User: The target is prevent-host-death protein from Actinomycetes.

Target sequence: MAAVVQGIIEVRSLLGGPPVIVGGLAVLSRLSNPHRATVDLDLVDRLLGDIPQLEVLRSANGAEPVEPAAVLLPTPYGSVKVDVLEVRQIEIDHPSDDPGDRLHASAHAWANDTASDMTIAVIRAHGNLVEVTTPVAEPGPLIAMKLQAVMNRSGDKQGTDLLDIVHLALDAATRPAAMAQISSVDIAVARDIALHVNLWFKERREQSLQRIRAAGDRDIAADDFDLVAELLTDATDHQR

Starting minibinder: MTEEEKEEEELMEELEEIAEKIEKRYGLTLIVDEDFDFELIDEDGERLPDASYFPEITPDGVELILIYNLPIPN

The two are predicted to dock like this:
Amino acid sequence: MAAVVQGIIEVRSLLGGPPVIVGGLAVLSRLSNPHRATVDLDLVDRLLGDIPQLEVLRSANGAEPVEPAAVLLPTPYGSVKVDVLEVRQIEIDHPSDDPGDRLHASAHAWANDTASDMTIAVIRAHGNLVEVTTPVAEPGPLIAMKLQAVMNRSGDKQGTDLLDIVHLALDAATRPAAMAQISSVDIAVARDIALHVNLWFKERREQSLQRIRAAGDRDIAADDFDLVAELLTDATDHQR
Amino acid sequence: MTEEEKEEEELMEELEEIAEKIEKRYGLTLIVDEDFDFELIDEDGERLPDASYFPEITPDGVELILIYNLPIPN
């Protein structure tokens, strides 16, 4: 965790401003009882600045491009893989006919635009404390992002994404905020969320449960999974 | 001293150093129960409900991860 937190500090220095954290670290940060650790750093970029964040990171000393949307960034505590998830304003202004592409654009913009500051500190017996304050995605946006991510994945990554959704929807620290935030979105976004919830929690229920169990949390009961489906369906259903 | 007892003693020494750093930096008291469950208590003796904290075992020793929230915006 020290390398990840230091990675945020390095990214902030390179960008000239605090990055917006999404993905596994955002999930970990929002939960009161985290179910998994992460070693990756996931950012969102609205592409409103002069230079895309990914291009800035690629130009950093010692940075290595490792994937089309990821850079391996060196830190004093080890290297950290930094993924940058991009969304363009035109994708929001002129929505795709594909509901997955629409949810990608709306969820990432929503995550970026409503992220709120959290302080993440790593306290070590030996060595310096590592601490950073940065915007972190809210629980509602995180659920929407994960629902879309499952569409484009296969294997164990789907299980991880579904498990993150279940924990965000049930955790006492995140459940009220997640439901209120999802209930507050425009009806077009609510419909896209509901479509993905129906697919993964109802149409593919047995496959989803199998994927979650394979991802390592074998204590998720079918009743808890079904409760999440009901909560998310209810949160999207009252939109007009 | 058994190997298990030696490892536990080293763990407790690391946790004591971490607890000192937390108190110095944040003014919080770290309490570790017999099951290694962690609590952070403020100067008034109240639990810190707006923070998330958990240990992580690394090759270099124990790390305590402390994540604290600003109030959630309405």
């Amino acid at each position: 965790m020290a390398a990840v937190v230091q990675g945020i500090i390095e990214v902030r220095s390179l960008l000239g401003g605090p990055p917006v954290i999404v993905g596994g670290l955002a999930v970990l940060s929002r939960l009161s009882n985290p179910h998994r650790a992460t070693v990756d750093l996931d950012l969102v970029d609205r592409l409103l600045g002069d230079i895309p964040q990914l291009e800035v990171l690629r130009s950093a000393n010692g940075a290595e491009p490792v994937e089309p949307a990821a850079v391996l960034l060196p830190t004093p505590y080890g290297s950290v893989k930094v993924d940058v998830l991009e969304v363009r304003q035109i994708e929001i202004d002129h929505p795709s006919d594909d509901p997955g592409d629409r949810l990608h654009a709306s969820a990432h913009a929503w995550a970026n635009d409503t992220a709120s500051d959290m302080t993440i500190a790593v306290i070590r017996a030996h060595g310096n404390l590592v601490e950073v304050t940065t915007p972190v995605a809210e629980p509602g946006p995180l659920i929407a992002m994960k629902l879309q991510a499952v569409m484009n994945r296969s294997g164990d990554k789907q299980g991880t994404d579904l498990l993150d959704i279940v924990h965000l929807a049930l955790d006492a620290a995140t459940r009220p905020a997640a439901m209120a935030q999802i209930s507050s979105v425009d009806i077009a976004v609510a419909r896209d969320i509901a479509l993905h919830v129906n697919l993964w929690f109802k149409e593919r229920r047995e496959q989803s449960l199998q994927r979650i169990r394979a991802a390592g949390d074998r204590d998720i009961a079918a009743d808890d999974f079904d409760l999440v489906a009901e909560l998310l369906t209810d949160a999207t259903d009252h939109q007009r | 001293m058994t190997e298990e007892e030696k490892e536990e003693e080293e763990l407790m020494e690391e946790l004591e150093e971490i607890a000192e750093k937390i108190e110095k930096r944040y003014g919080l008291t770290l309490i570790v129960d017999e099951d290694f469950d962690f609590e952070l208590i403020d100067e008034d003796g109240e639990r810190l409900p707006d923070a998330s904290y958990f240990p992580e075992i690394t090759p270099d020793g124990v790390e305590l991860i402390l994540i604290y929230n600003l109030p959630i915006p309405n």

All structures and binding effects here come from computer prediction, not laboratory measurement.

The first mutant is E63A, on a binder strand where E63 rests against the target's V122 and R124. Is the binder predicted to bind better with it?

Model: Yes, better, and it becomes the baseline. A63 only grazes the target's V122, I123 and R124, while the binder's E56 gains a hydrogen bond to the backbone of target M1. The long acidic side chain seems dispensable, though the contacts leave the cause of the gain uncertain.

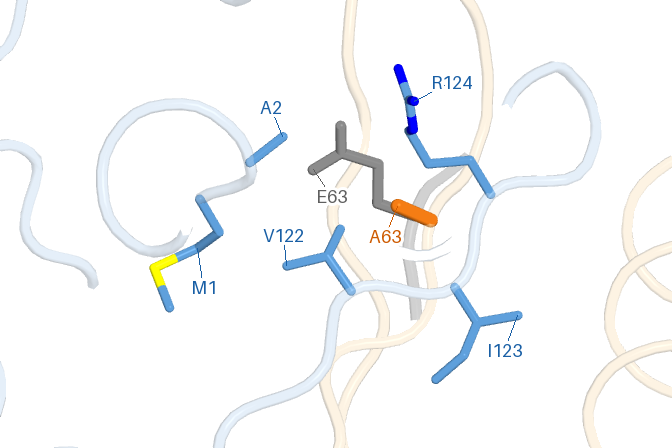
E63A near target M1, V122, I123 and R124, with the old side chain gray, the new one orange and target residues blue. Each close-up shows one of several predicted models, with close polar atoms joined by dashes; the text goes by what most predictions agree on, which may be fewer bonds.

User: The binder's F54 lies against target L28 and P34, and its I65 against M1 and V122. Is F54L with I65L a predicted upgrade?

Model: No, a downgrade. L54 only brushes the target's L28 and A37, and L65 keeps M1 but trades V122 for L28. Leucine may cover this nonpolar patch less well than an aromatic ring, but either mutation could be responsible.

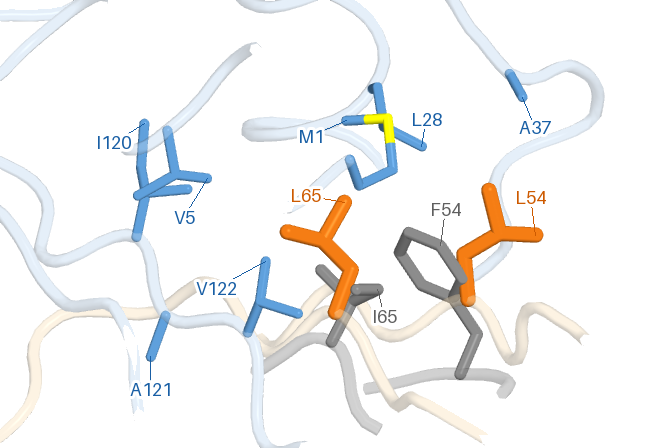
F54L and I65L with target residues including M1, L28, A37 and V122.

User: The binder's L64 makes a backbone hydrogen bond with target I123. Does L64I tend to improve or spoil modelled binding?

Model: It seems to do neither, so L64 stays. I64 makes the same bond. This is strand pairing through the main chain, which probably explains why a similar hydrophobic side chain serves equally well.

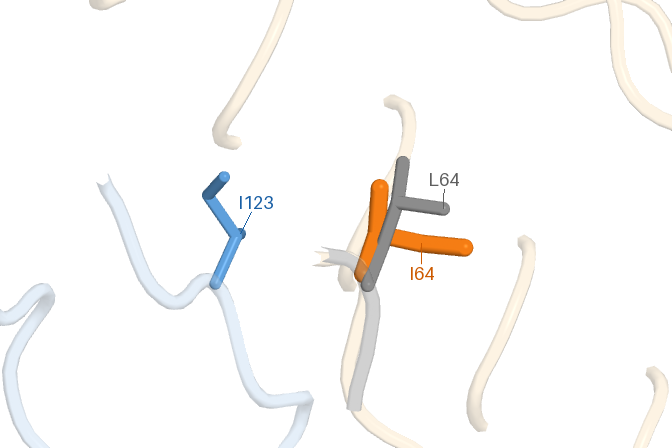
L64I beside target I123.

User: Next come E56K and I65F. The binder's E56 touches target M1 and hydrogen-bonds to its backbone, while I65 contacts M1 and V122. Which ranks higher in predicted binding, mutant or baseline?

Model: The baseline. The binder shifts on the target, and both positions leave M1. K56 bonds to the backbone of target L28 and touches L28 and P34, while F65 meets L28, S29 and I120. The charge reversal, the bulkier ring or both may displace the binder.

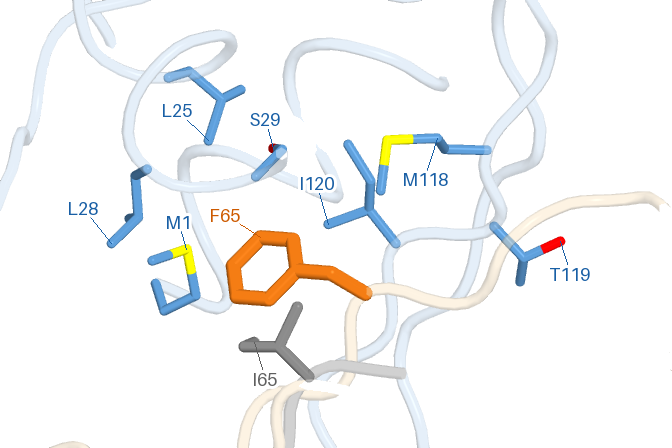
I65F, with the old binder laid onto the new pose, near target M1, L28, S29 and I120.

User: L70 sits in a binder loop, with no steady target contact in the baseline. Is L70E expected to be a stronger binder?

Model: Yes, stronger, and it is the new baseline. E70 finds no lasting partner either, and the binder's Y26 loses its contact with target I123, so the contacts don't explain the gain. Glutamate may simply suit a loop exposed to water better than leucine does.

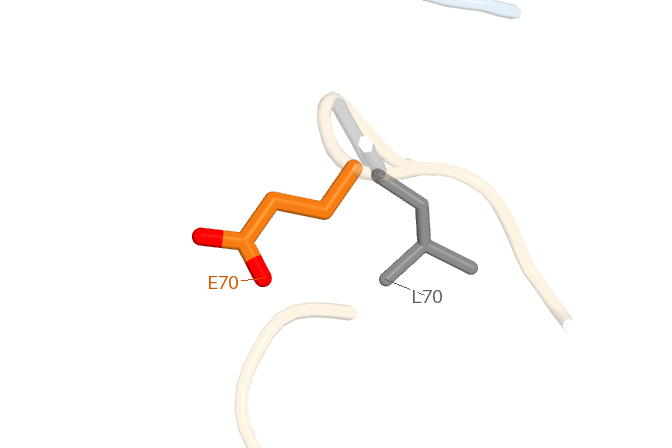
Close-up of L70E, with no target residue near enough to draw.

User: Characterise the predicted effect of D50N with Y68F. The binder's D50 is a loop residue without a steady partner. Its Y68 pairs backbones with target T119, leans on that residue and hydrogen-bonds to E131.

Model: Neutral: modelled binding is about the same, so neither is kept. N50 stays free, and F68 retains the T119 contacts but lacks the hydroxyl for E131. The binder's P71 and I72 pick up target D117 and T119 respectively, perhaps offsetting that loss.

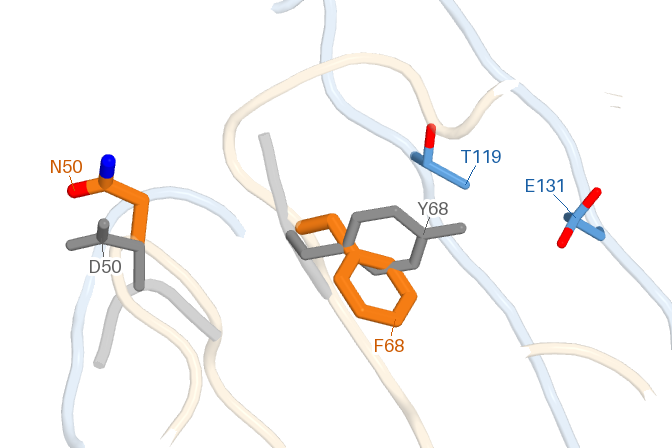
D50N and Y68F, with target T119 and E131.

User: The binder's A63 skims target V122, I123 and R124, and I65 contacts M1 and V122. Does the model show better binding with A63E plus I65V?

Model: No, about the same, and the baseline stands. E63 lies against the target's V122 and R124 and forms a salt bridge with R124, while the shorter V65 holds only M1. The changes might cancel, or each might matter little.

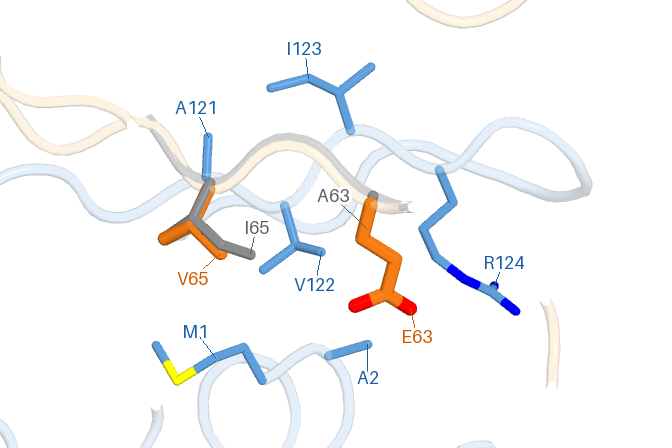
A63E and I65V near target M1, V122 and R124.

User: On the binder's first helix, K21 lies against target I123 and hydrogen-bonds to the backbone of R124, A125 and G127. Y68 engages T119 and E131. Is K21Q with Y68W an upgrade in the predictions?

Model: No, a downgrade. Q21 touches the target's I123 and G127, but now bonds to the backbone of R124 and N128. W68 keeps T119 and loses E131. Lysine's charged tip may suit the carbonyls of this target turn better than an amide, although the bulky tryptophan could also be the cost.

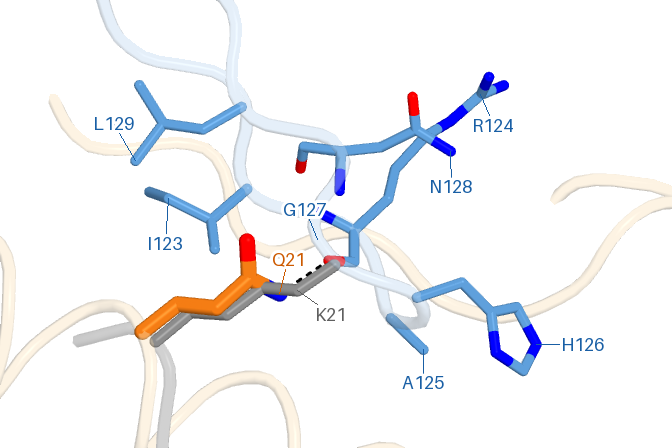
K21Q beside the target stretch from I123 to L129.

User: What about F54K with Y68I, where the binder's F54 covers target L28 and P34 and Y68 engages T119 and E131? Does that tend to improve or spoil predicted binding?

Model: It tends to spoil it. K54 hardly reaches the target's L28 and P34, and I68 keeps only the backbone bond to T119. Both rings lose their packing, so the blame can't be divided, but with the F54L mutant this suggests that position 54 prefers its ring.

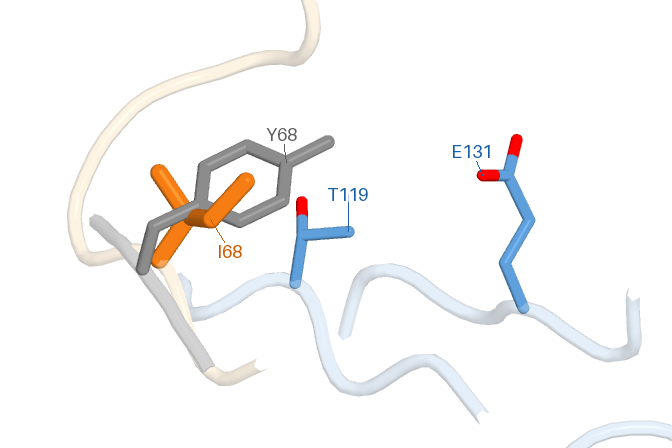
Y68I with target T119 and E131.

User: Rank I65V plus Y68F against the baseline, where the binder's I65 contacts target M1 and V122 and Y68 engages T119 and E131. Which is predicted to bind more strongly?

Model: Neither; they look equivalent, so the baseline stays. V65 gives up the target's V122, and F68 gives up E131 while holding T119. Elsewhere, the binder's Y26 settles against E131, A63 meets R124 and V62 pairs backbones with A125, which may balance the losses.

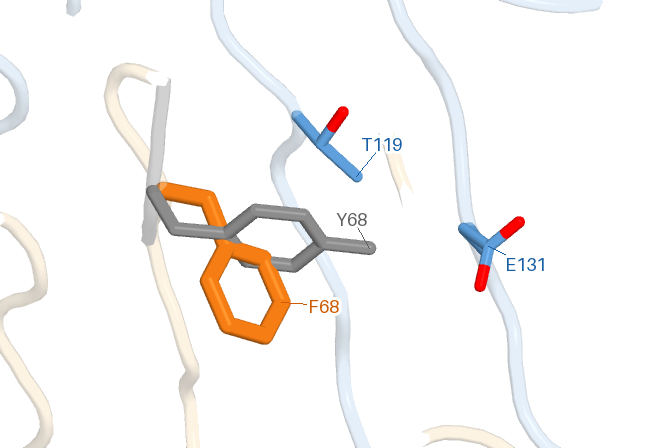
Y68F alongside target T119 and E131.

User: The binder's E56 touches and hydrogen-bonds to target M1, and A63 grazes V122, I123 and R124. Is E56F with A63S a stronger binder in the model?

Model: No, far weaker. F56 contacts the target's M1 and A37 but cannot make the hydrogen bond, while S63 touches as lightly as alanine did. As with E56K, losing the bond to the start of the target chain is a plausible cause, though neither mutation is tested alone.

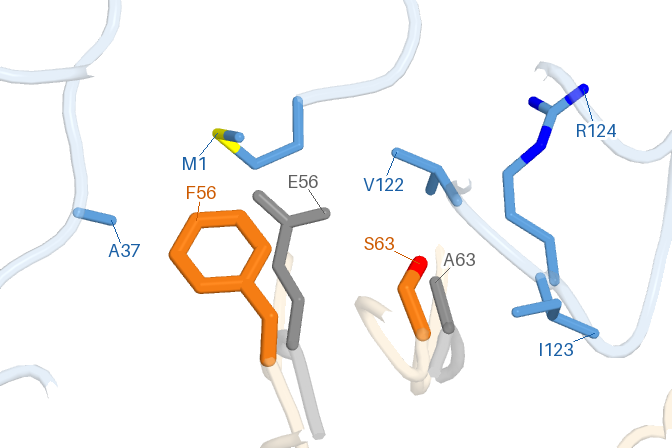
E56F and A63S near target M1, A37, V122, I123 and R124.

User: The binder's P49 is in a loop with no steady target contact, and V62 just brushes target R124 and A125. How would you characterise the predicted effect of P49K with V62S?

Model: Favourable: computed binding improves, and both join the baseline. K49 has no steady partner, but S62 forms a backbone bond with target A125, extending the strand pairing. The binder's E14, Y26 and A63 also gain contact with H126, I123 and R124 respectively, while its I18 loses R124. The strand may seat better, though an indirect effect of replacing the proline is also possible.

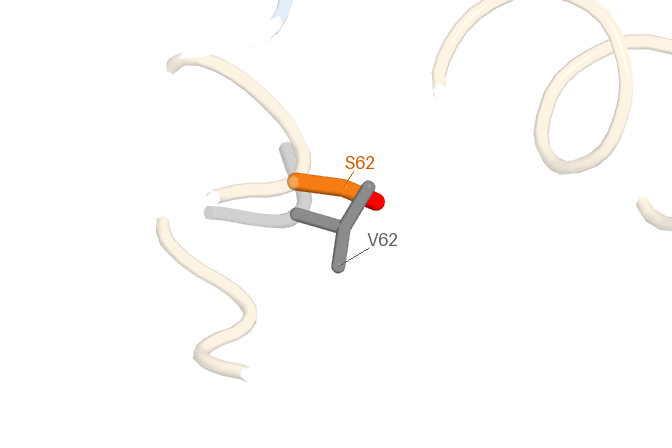
Close-up of V62S, with no target residue close enough to draw.

User: The binder's helical R25 lies against target L129 and forms a salt bridge with E131. Is binding predicted to be better with R25Q?

Model: No, about the same, so R25 stays. Q25 keeps the contact with target L129 and loses the salt bridge. That charge pair apparently adds little, as is common where water competes for the charges.

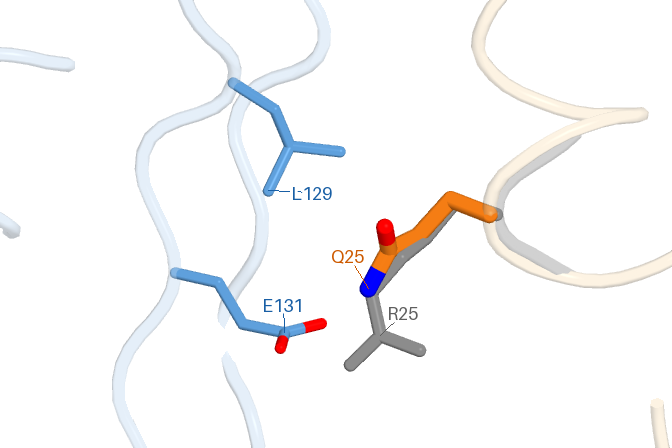
R25Q with target L129 and E131.

User: On this baseline, the binder's I65 contacts target M1 and V122, and Y68 pairs with and rests on T119, with no bond to E131. Is I65V plus Y68F a predicted upgrade here?

Model: Yes, an upgrade, and both are carried forward. V65 holds target M1, and F68 keeps the T119 contacts. The binder's Y26, L66 and P71 gain packing against E131, I123 and D117 respectively, while its N69 leaves M118. The same pair was neutral before P49K and V62S, so context matters. Perhaps the hydroxyl costs less to remove once it has no target partner.

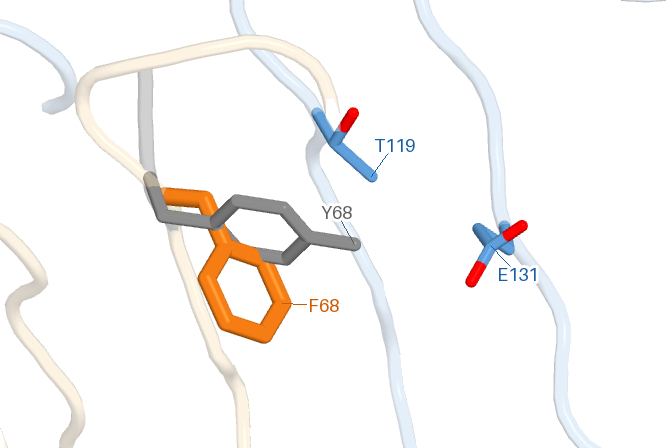
Y68F shown with target T119 and E131.

User: The binder's A63 now rests on target R124. Does A63E alone tend to improve or spoil modelled binding?

Model: It seems to do neither, so A63 remains. E63 adds contact with target V122 and a salt bridge to R124, without a predicted benefit. Since alanine beat glutamate in the starting design, its advantage seems to depend on the rest of the binder.

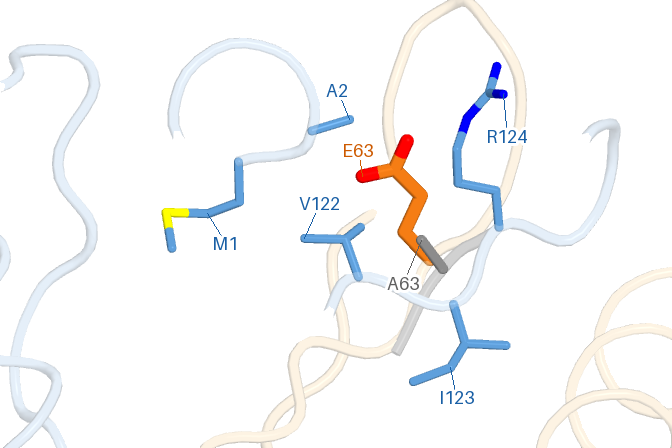
A63E near target V122, I123 and R124.

User: Rank R25P against the baseline, whose R25 touches target L129 and pairs with E131. Which is expected to bind more strongly?

Model: The baseline. P25 has no steady target contact, and the binder's I72 loses its backbone bond to target T119. Glutamine was tolerated without the salt bridge, so the likelier causes are the lost L129 contact and proline's tendency to disrupt a helix.

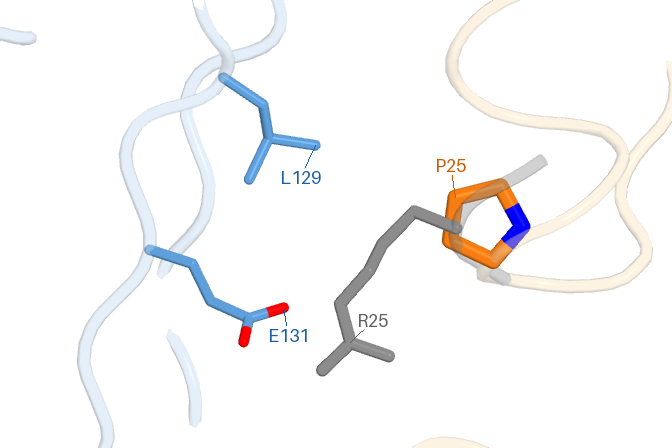
R25P with target L129 and E131.

User: Which design is best overall, and what does this target want from a binder?

Model: The best carries P49K, V62S, E63A, I65V, Y68F and L70E. It is predicted to bind far better than the start, with a confidently modelled interface.

Final sequence: MTEEEKEEEELMEELEEIAEKIEKRYGLTLIVDEDFDFELIDEDGERLKDASYFPEITPDGSALVLIFNEPIPN

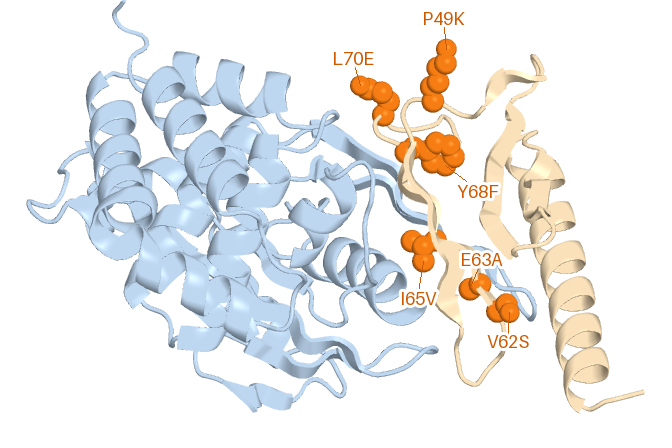
The final complex, with the target pale blue, the binder pale orange and side chains that differ from the start as orange spheres.

The predictions favor a binder strand whose positions 62, 64, 66 and 68 pair backbones with target A125, I123, A121 and T119. Leucine or isoleucine suits 64, valine or isoleucine suits 65 against target M1, and phenylalanine or tyrosine suits 68. Alanine suffices at 63. The binder's I67, never varied, rests against target S29 and I120.

On the binder's helix, the modelled interface places I18, I22 and Y26 over target I123, with K21 bonding to the nearby backbone. Position 25 seems to need a helix-friendly side chain that reaches target L129. On another strand, the predictions favor keeping F54 against target L28 and P34 and E56 bonded to M1. Away from the contacts, glutamate is preferred to leucine at 70.

They disfavor proline at 25 and show no clear reward for salt bridges to target R124 or E131. Replacing the binder's K21, F54 or E56, putting leucine or phenylalanine at 65, or putting tryptophan or isoleucine at 68 also looks unwise, although that evidence comes entirely from double mutants.